# A helical minibinder against a DUF3558 domain-containing protein

The surface this binder covers, on a DUF3558 domain-containing protein from Actinomycetota, is a stretch of exposed strands flanked by short helices and loops. It mixes aromatic side chains, acidic groups and accessible backbone. All structures and binding effects here are computed rather than measured, and they may be mistaken.

Target sequence: MAGKRRIGAVLLALAACSSPGVPPSPWPADAVRDLLESDPAARTALLGTTGGPVYCGVDVLGGSADGRYAYVWADCGTFVRRDGVVEPGTGVSAPVRIDTTERTVELPGDGAAYAVGVRRLFPPELVDRLFQQDVTVDRTQAELLDRAVADLGGG

Starting binder, 92 residues: MNWINAYLYKVLNKLNLSEEEKEELADEVMEALEEAAEEDEDLEKIARGQLSLEELRKLVKKVKEGEVEPEVKKVVDELEEEVEKRMREIEQ

Folding the sequences together gives this model.
Amino acid sequence: MAGKRRIGAVLLALAACSSPGVPPSPWPADAVRDLLESDPAARTALLGTTGGPVYCGVDVLGGSADGRYAYVWADCGTFVRRDGVVEPGTGVSAPVRIDTTERTVELPGDGAAYAVGVRRLFPPELVDRLFQQDVTVDRTQAELLDRAVADLGGG
Amino acid sequence: MNWINAYLYKVLNKLNLSEEEKEELADEVMEALEEAAEEDEDLEKIARGQLSLEELRKLVKKVKEGEVEPEVKKVVDELEEEVEKRMREIEQ
């Protein structure tokens, strides 16, 4: 993150010694999260078929220049209650492209398909960053677990 | 298993490999991890994608105990080191 960009949202295709040239996302993180958690096709693309509620954490990475695509890192999962304890179920942590016009999502495949997918779905300016991304699965899982506990209860 | 891919490619990019070699090794390593996970119900979570870093470390160790090609073992060794580095960073 270019942490010195504490000045609000200056997209500022700041010419000189500037930060990354990726346009802002057309959607905020909350809007992306709501889509990923609620839309059946998105949930299937991310997790396959699920029978329970889906919880996602979303880090926005940018958007396309024409405002059509949002690029995020999404951490999503299901949780199940078993013997009075809420436990993780199916999950995913991946870069995701959202087509905000069609309201569809795509993510890279696994193994060989991962690198091909990253290069196909994301602009070149993000590709190197995506291959260097430190995954924060442990932090996000705790946050998602808290939400799942609140919903599925101690009850 | 998508978050494993990010760590895997972080490791592969450190090795002086062609793009084709990285892709071949990525598939081979993922297959080895999946096979190891299928042998252990506690590690089946790798197929579901919600592994913790500690669980990935255990799975990698199980792969190394098995019989794997030398080039796969090298990648798996590096992957283990990267996971351990991240775990130390979290602890500070």
């Amino acid at each position: 993150m270019a942490g010195k960009r504490r000045i609000g949202a200056v997209l500022l295709a700041l010419a000189a010694c500037s930060s990354p040239g990726v346009p802002p996302s057309p959607w905020p993180a909350d809007a992306v999260r709501d889509l990923l958690e609620s839309d059946p096709a998105a949930r299937t693309a991310l997790l396959g078929t699920t029978g329970g509620p889906v919880y996602c954490g979303v880090d926005v990475l940018g958007g396309s220049a024409d405002g059509r695509y949002a690029y995020v890192w999404a951490d999503c999962g299901t949780f199940v209650r078993r013997d009075g304890v809420v436990e993780p179920g199916t999950g995913v942590s991946a870069p995701v492209r959202i087509d905000t016009t069609e309201r569809t999502v795509e993510l890279p495949g696994d193994g060989a398909a991962y690198a091909v997918g990253v290069r196909r779905l994301f602009p070149p300016e993000l590709v190197d960053r995506l291959f260097q991304q430190d995954v924060t699965v442990d932090r996000t899982q705790a946050e998602l677990l808290d939400r799942a506990v609140a919903d599925l209860g101690g009850g | 298993m998508n978050w494993i891919n990010a760590y895997l490619y972080k490791v592969l990019n450190k090795l002086n490999l062609s793009e084709e070699e990285k892709e071949e090794l990525a598939d081979e390593v993922m297959e080895a991890l999946e096979e190891a996970a299928e042998e252990d119900e506690d590690l089946e979570k790798i197929a579901r994608g919600q592994l913790s870093l500690e669980e990935l470390r255990k799975l990698v160790k199980k792969v190394k105990e098995g019989e794997v090609e030398p080039e796969v073992k090298k990648v798996v060794d590096e992957l283990e080191e990267e996971v351990e580095k991240r775990m130390r960073e979290i602890e500070q």

The binder lays helix 1 across this surface, with helix 2 alongside and further contacts from a central loop and helix 5. Mutations always refer to the binder, and each variant is compared with the parent sequence, the best design up to that point.

## The charged edges

The first variant is K10D/L51A. Binder K10 forms a salt bridge with target D134, and L51 grazes target V137. The pair is predicted to hurt binding badly, and no reliable bound arrangement emerges. An aspartate facing D134 would turn attraction into repulsion, a plausible cause, though the shortened leucine may contribute.

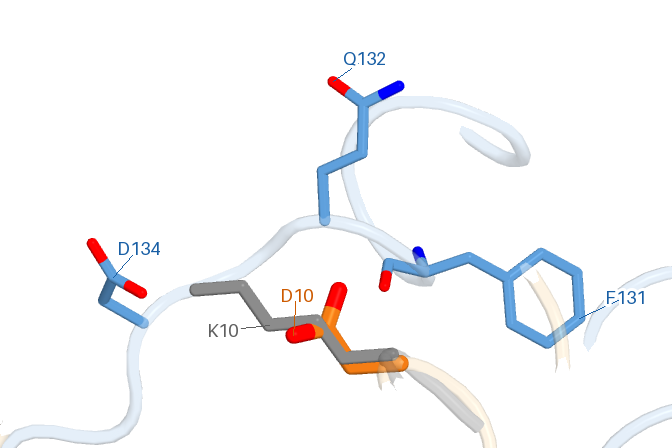
K10D, overlaid on the parent's pose near target F131, Q132 and D134, with the old side chain gray, the new one orange and target residues blue. Here and below, any dashes link polar atoms that lie close in one sampled model; only those that persist from model to model count as bonds in the text.

In E19Q/R48E, binder E19 starts out paired with target R119, while R48 hydrogen-bonds to target G91, backbone to backbone. The variant is predicted to bind about as tightly as the parent sequence, which stays. The binder shifts: Q19 rests against target F131, E48 has no lasting contact, and N13 bonds to the backbone of target F131 and Q132. These gains may offset what is lost, including several helix 1 contacts.

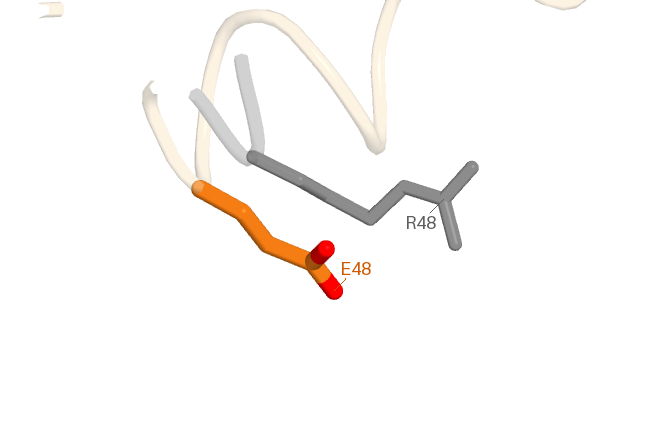
R48E, with the old binder overlaid on the new pose and no target residue near enough to draw.

E19Y/I90F replaces the same glutamate, along with an isoleucine lying against target D138. Given these mutations, the binder is expected to bind far worse, and its placement becomes uncertain. The previous variant tolerated losing the salt bridge, so the bulk of one or both rings is the likelier problem.

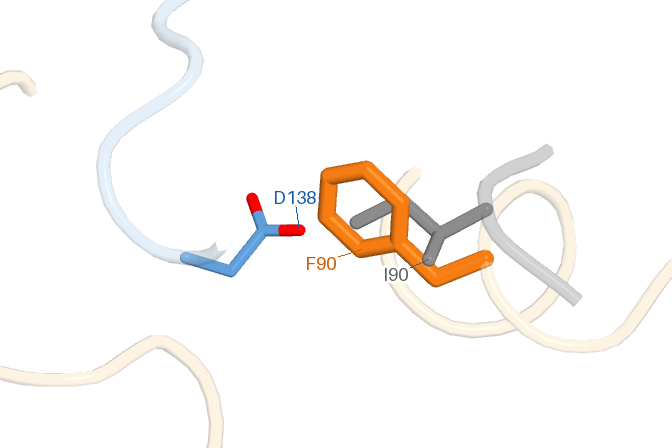
I90F, overlaid on the parent's pose beside target D138.

A26R/R86E changes an alanine that sits against target G111 and an arginine that skims target V135, T136 and D138. The predicted effect is a large reduction in binding, with no dependable model of the complex. Arginine may not fit so close to the target backbone, and glutamate may be repelled by D138, but the two effects cannot be separated.

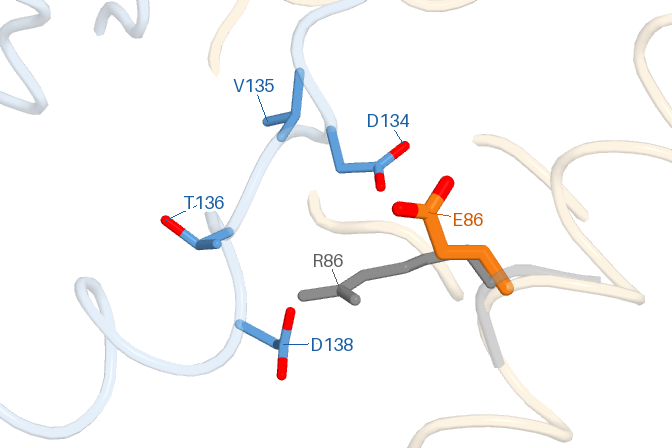
R86E, overlaid on the parent's pose near target D134, V135, T136 and D138.

## The D110 loop and the D138 flank

Next is A6M/D27L. Binder A6 touches target W73, and D27 lies against target A112, hydrogen-bonding to its backbone. In the prediction this pair weakens binding severely and leaves the docking unresolved. Methionine may overfill the space beneath helix 1, while leucine cannot make the aspartate's hydrogen bond.

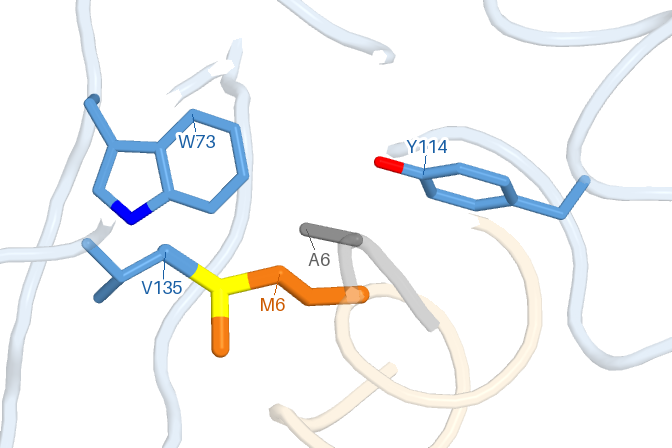
A6M with target W73, Y114 and V135.

In N5S/S52N, binder N5 hydrogen-bonds to target D110 and the G111 backbone and touches Y114, whereas S52 has no persistent partner. This variant is predicted to bind more tightly and becomes the parent sequence. S5 keeps the hydrogen bonds with a shorter side chain, and N52 reaches target D138. Binder N2 gains bonds to target P108 and D110, and A6 moves from target W73 to Y114, although Y7 and Y9 lose their bonds to the target backbone. Serine may let helix 1 settle more comfortably, but either mutation could be responsible.

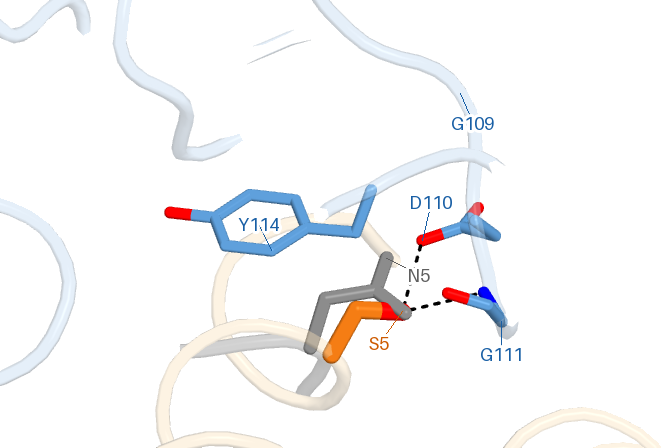
N5S with target G109, D110, G111 and Y114.

E54R alters a helix 4 residue that makes no regular contact with the target. The binder is expected to bind no differently with it, so it is not kept. R54 only brushes target D138, probably too loosely for the opposite charges to matter.

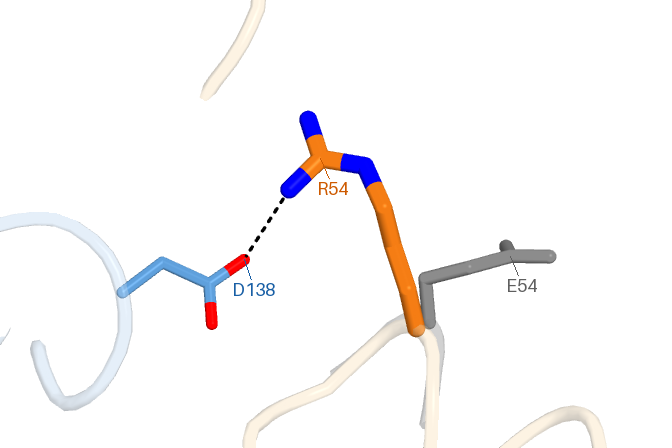
E54R beside target D138.

I90L changes a side chain that, in the current parent sequence, no longer stays in touch with the target. Its computed effect on binding is neutral, and isoleucine remains. Leucine finds no partner either, as suits a conservative exchange away from the contact surface.

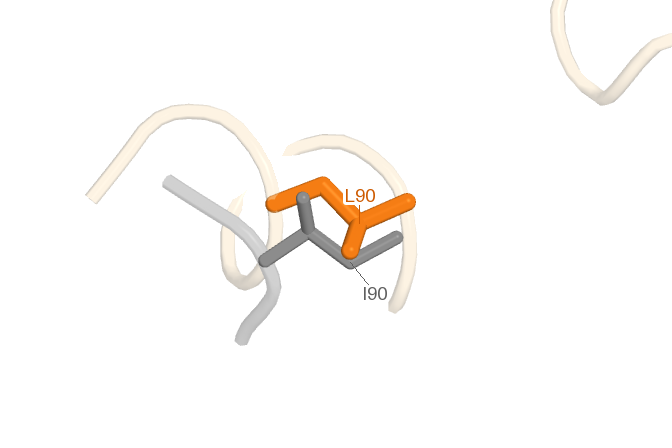
I90L, with no target residue near enough to draw.

M1Y/D27V replaces a methionine grazing target D110 and the aspartate bonded to the target A112 backbone. The modelled binding weakens. Y1 lies against D110, but V27 scarcely reaches A112, and binder S5 loses its bond to D110. Both hydrophobic replacements for D27 accompany a decline, suggesting that its hydrogen bond matters, though neither is tested alone.

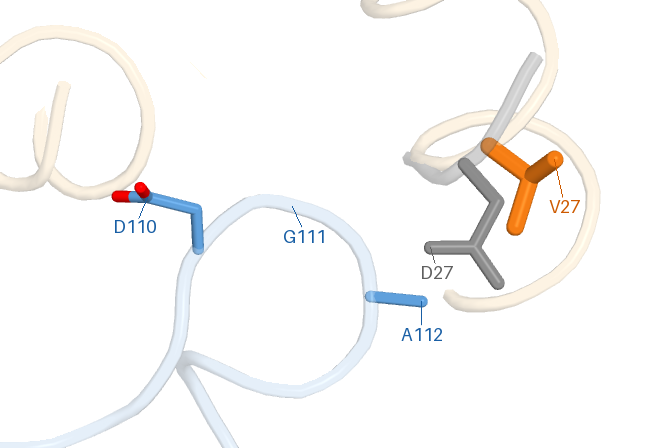
D27V with target D110, G111 and A112.

S5H/A26N changes two residues that meet target G111: S5 bonds to its backbone and to D110, and A26 rests against it. The variant is predicted to bind much less tightly, with no trustworthy placement on the target. Both replacements are larger and may crowd the loop. Since asparagine is accommodated at position 5, the limit there would be something like histidine's rigid ring.

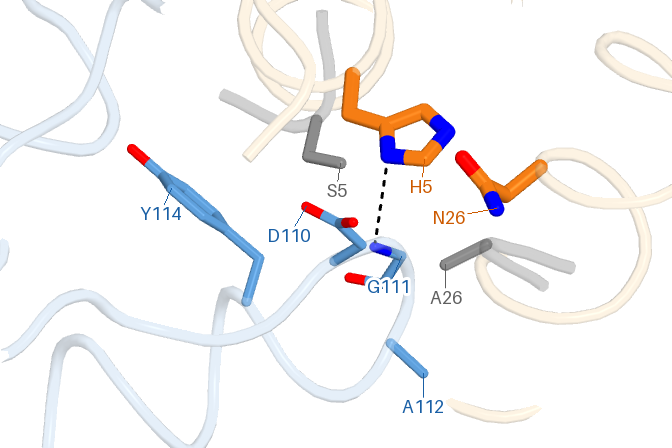
S5H/A26N with target D110, G111, A112 and Y114.

## The F131 patch and the strand edge

Y9W enlarges a ring that nestles among target Y114, A115 and F131. With this mutation the binder is predicted to bind better, and it joins the parent sequence. W9 keeps those neighbors and hydrogen-bonds to the target G111 backbone, restoring a link that tyrosine made in the starting design. The indole probably covers the hydrophobic patch more fully while placing its NH toward a backbone carbonyl. The gain comes despite binder L53 and R86 losing contacts with target D138 and V135.

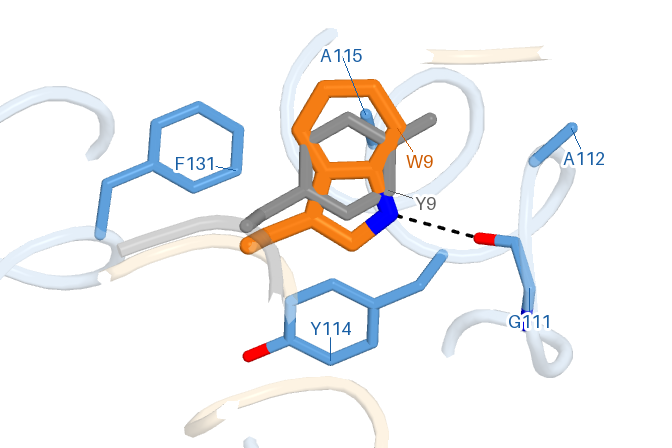
Y9W with target G111, A112, Y114, A115 and F131.

L51M changes a central loop residue in light contact with target V137 and Q141. The predicted effect is neutral, and leucine is retained. M51 leans against target S93 while binder Q50 leaves target Q141, apparently an even trade.

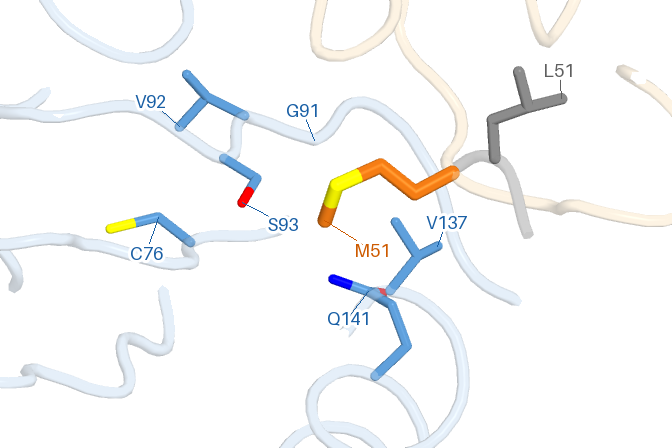
L51M with target C76, G91, V92, S93, V137 and Q141.

Y7E/W9L removes two aromatics: Y7, which skims target D134, and W9, which covers the F131 patch and bonds to target G111. Binding looks far weaker in the prediction, and no convincing complex forms. Leucine offers less surface and no side-chain hydrogen bond, while glutamate brings negative charge near D134. Either could do the damage.

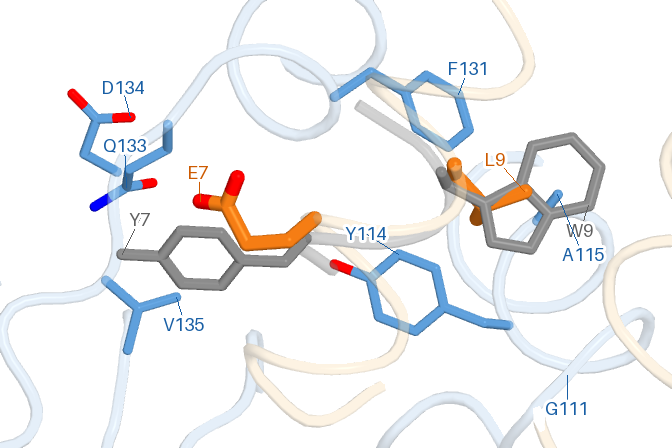
Y7E/W9L, overlaid on the parent's pose near target G111, Y114, A115, F131, Q133, D134 and V135.

W9Y/A26S reverts that tryptophan and changes the alanine lying against target G111. The variant is predicted to bind much less tightly than the parent sequence. Y9 still meets target Y114, A115 and F131 but lacks the G111 hydrogen bond, and S26 still touches G111. Undoing Y9W should cost something, but the contacts do not explain so large a drop. The serine hydroxyl may be poorly suited to this close approach.

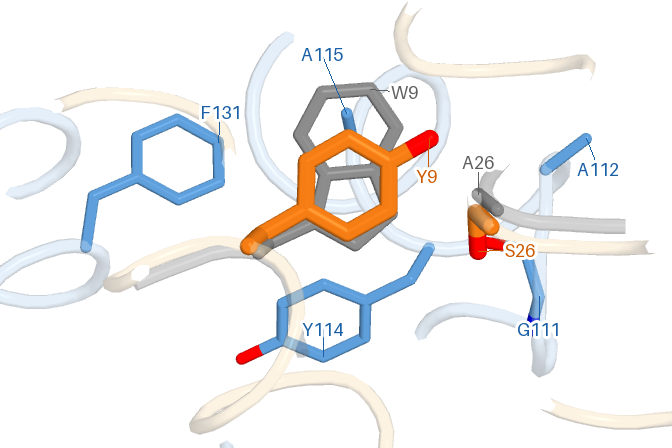
W9Y/A26S with target G111, A112, Y114, A115 and F131.

E19A/L51I changes the salt-bridge partner of target R119 and the leucine near target V137 and Q141. The binder is expected to bind about as well, so the parent sequence stands. A19 loses touch with the target, and I51 lies against target S93 and V137. Again the salt bridge appears dispensable, and position 51 accepts another sizeable hydrophobic residue.

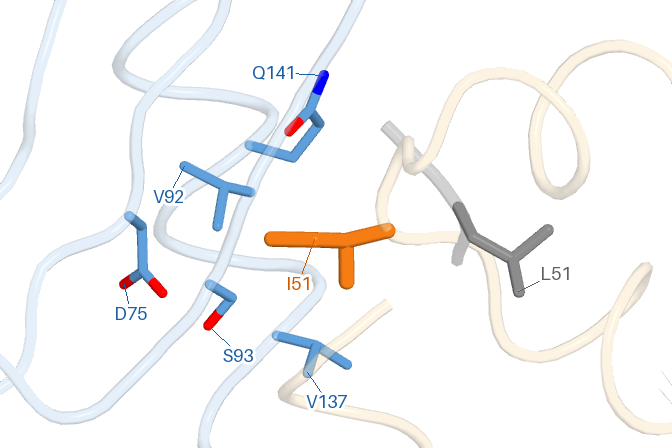
L51I with target D75, V92, S93, V137 and Q141.

In N13Y/I90L, binder N13 only just reaches target F131, and I90 has no stable contact. The predicted effect is an improvement, and both mutations are carried forward. Y13 spreads over target D128, F131 and Q132 and hydrogen-bonds to D128. L90 now meets target D138 and R139, and binder G49 and Q50 bond to the backbone of target G91 and P88. Because I90L alone was neutral, tyrosine is the likelier source of the gain, its ring extending the aromatic cluster and its hydroxyl suiting the acidic rim. That test used an earlier parent sequence, however, so leucine may help here.

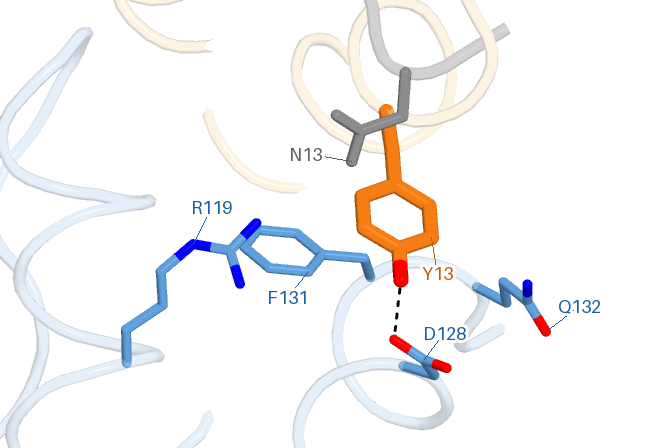
N13Y with target R119, D128, F131 and Q132.

## The central loop and helix 2

M1H/L51A changes a methionine whose backbone bonds to target D110 and a leucine now seated among target G91, V92, V137 and Q141. The pair appears to hurt predicted binding. H1 still bonds to D110, but A51 retains only V137. Binder G49 loses its bond to target G91, and Q50 moves from target P88 toward T78. Alanine may be too small to hold the loop where leucine, methionine and isoleucine all serve, though H1 may share the responsibility.

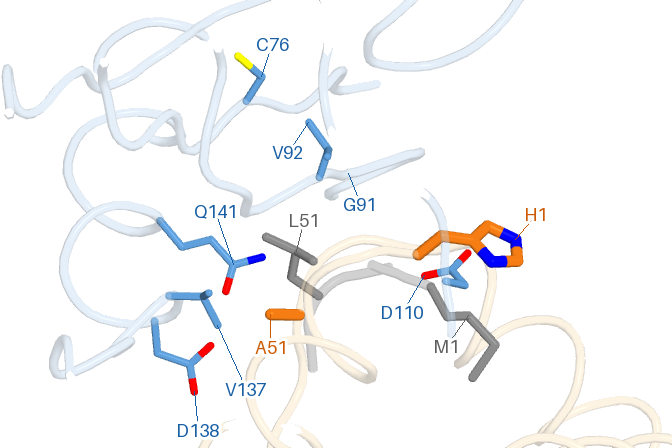
M1H/L51A with target C76, G91, V92, D110, V137, D138 and Q141.

E19H/E23H replaces two helix 2 glutamates, E19 paired with target R119 and E23 lying against target A112. This variant is predicted to bind less tightly and is set aside. H19 only grazes R119, while H23 keeps the A112 contact. Since variants with glutamine or alanine at position 19 held level, the lost salt bridge alone is an unlikely explanation. Removing both negative charges near R119, or introducing rings, may be the cost.

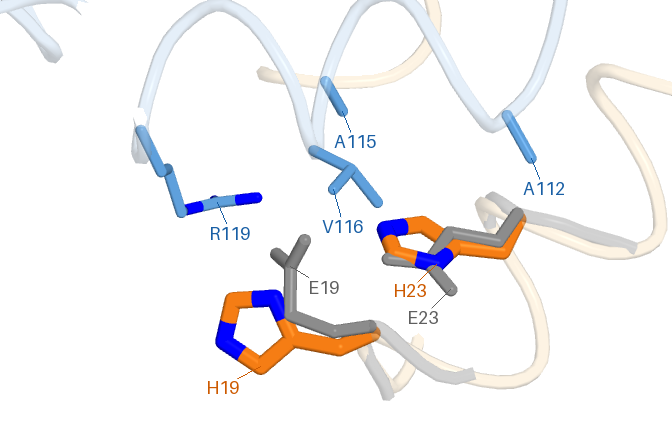
E19H/E23H with target A112, A115, V116 and R119.

## The interface as a whole

The best design carries N5S/S52N/Y9W/N13Y/I90L. It is predicted to bind far better than the starting binder, and its interface is modelled with confidence.

Final sequence: MNWISAYLWKVLYKLNLSEEEKEELADEVMEALEEAAEEDEDLEKIARGQLNLEELRKLVKKVKEGEVEPEVKKVVDELEEEVEKRMRELEQ

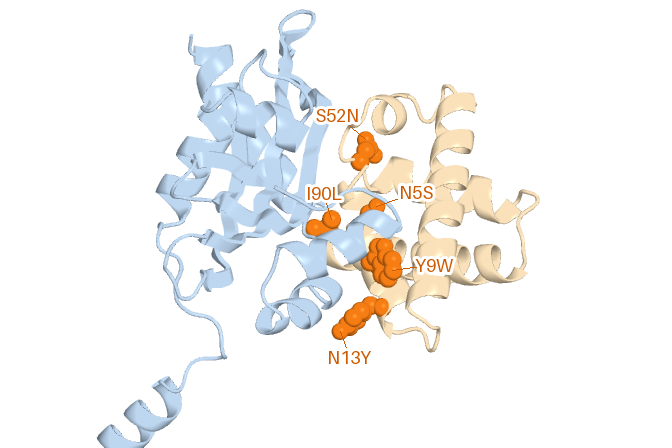
The final complex, with the target pale blue, the binder pale orange and side chains that differ from the start as orange spheres.

The predictions favor an interface carried by binder helix 1, with large aromatics that can also donate a hydrogen bond. Tryptophan at position 9 has the clearest support, covering target Y114, A115 and F131 while bonding to the G111 backbone. Tyrosine at position 13 extends that cover toward target D128.

Around the target's D110 loop, the predictions favor compact residues: serine at binder position 5, alanine at 6 and 26, and aspartate at 27 to meet the A112 backbone. They also favor keeping binder K10 opposite target D134 and a sizeable aliphatic side chain at position 51. These preferences are less certain because they rest largely on paired mutations. Binder position 54 and the E19 salt bridge appear to offer more freedom.

The changes to avoid, on these predictions, are added bulk against target G111 or W73, a hydrophobic replacement for binder D27, new acidic residues facing target D134, and stripping both helix 2 glutamates near target R119.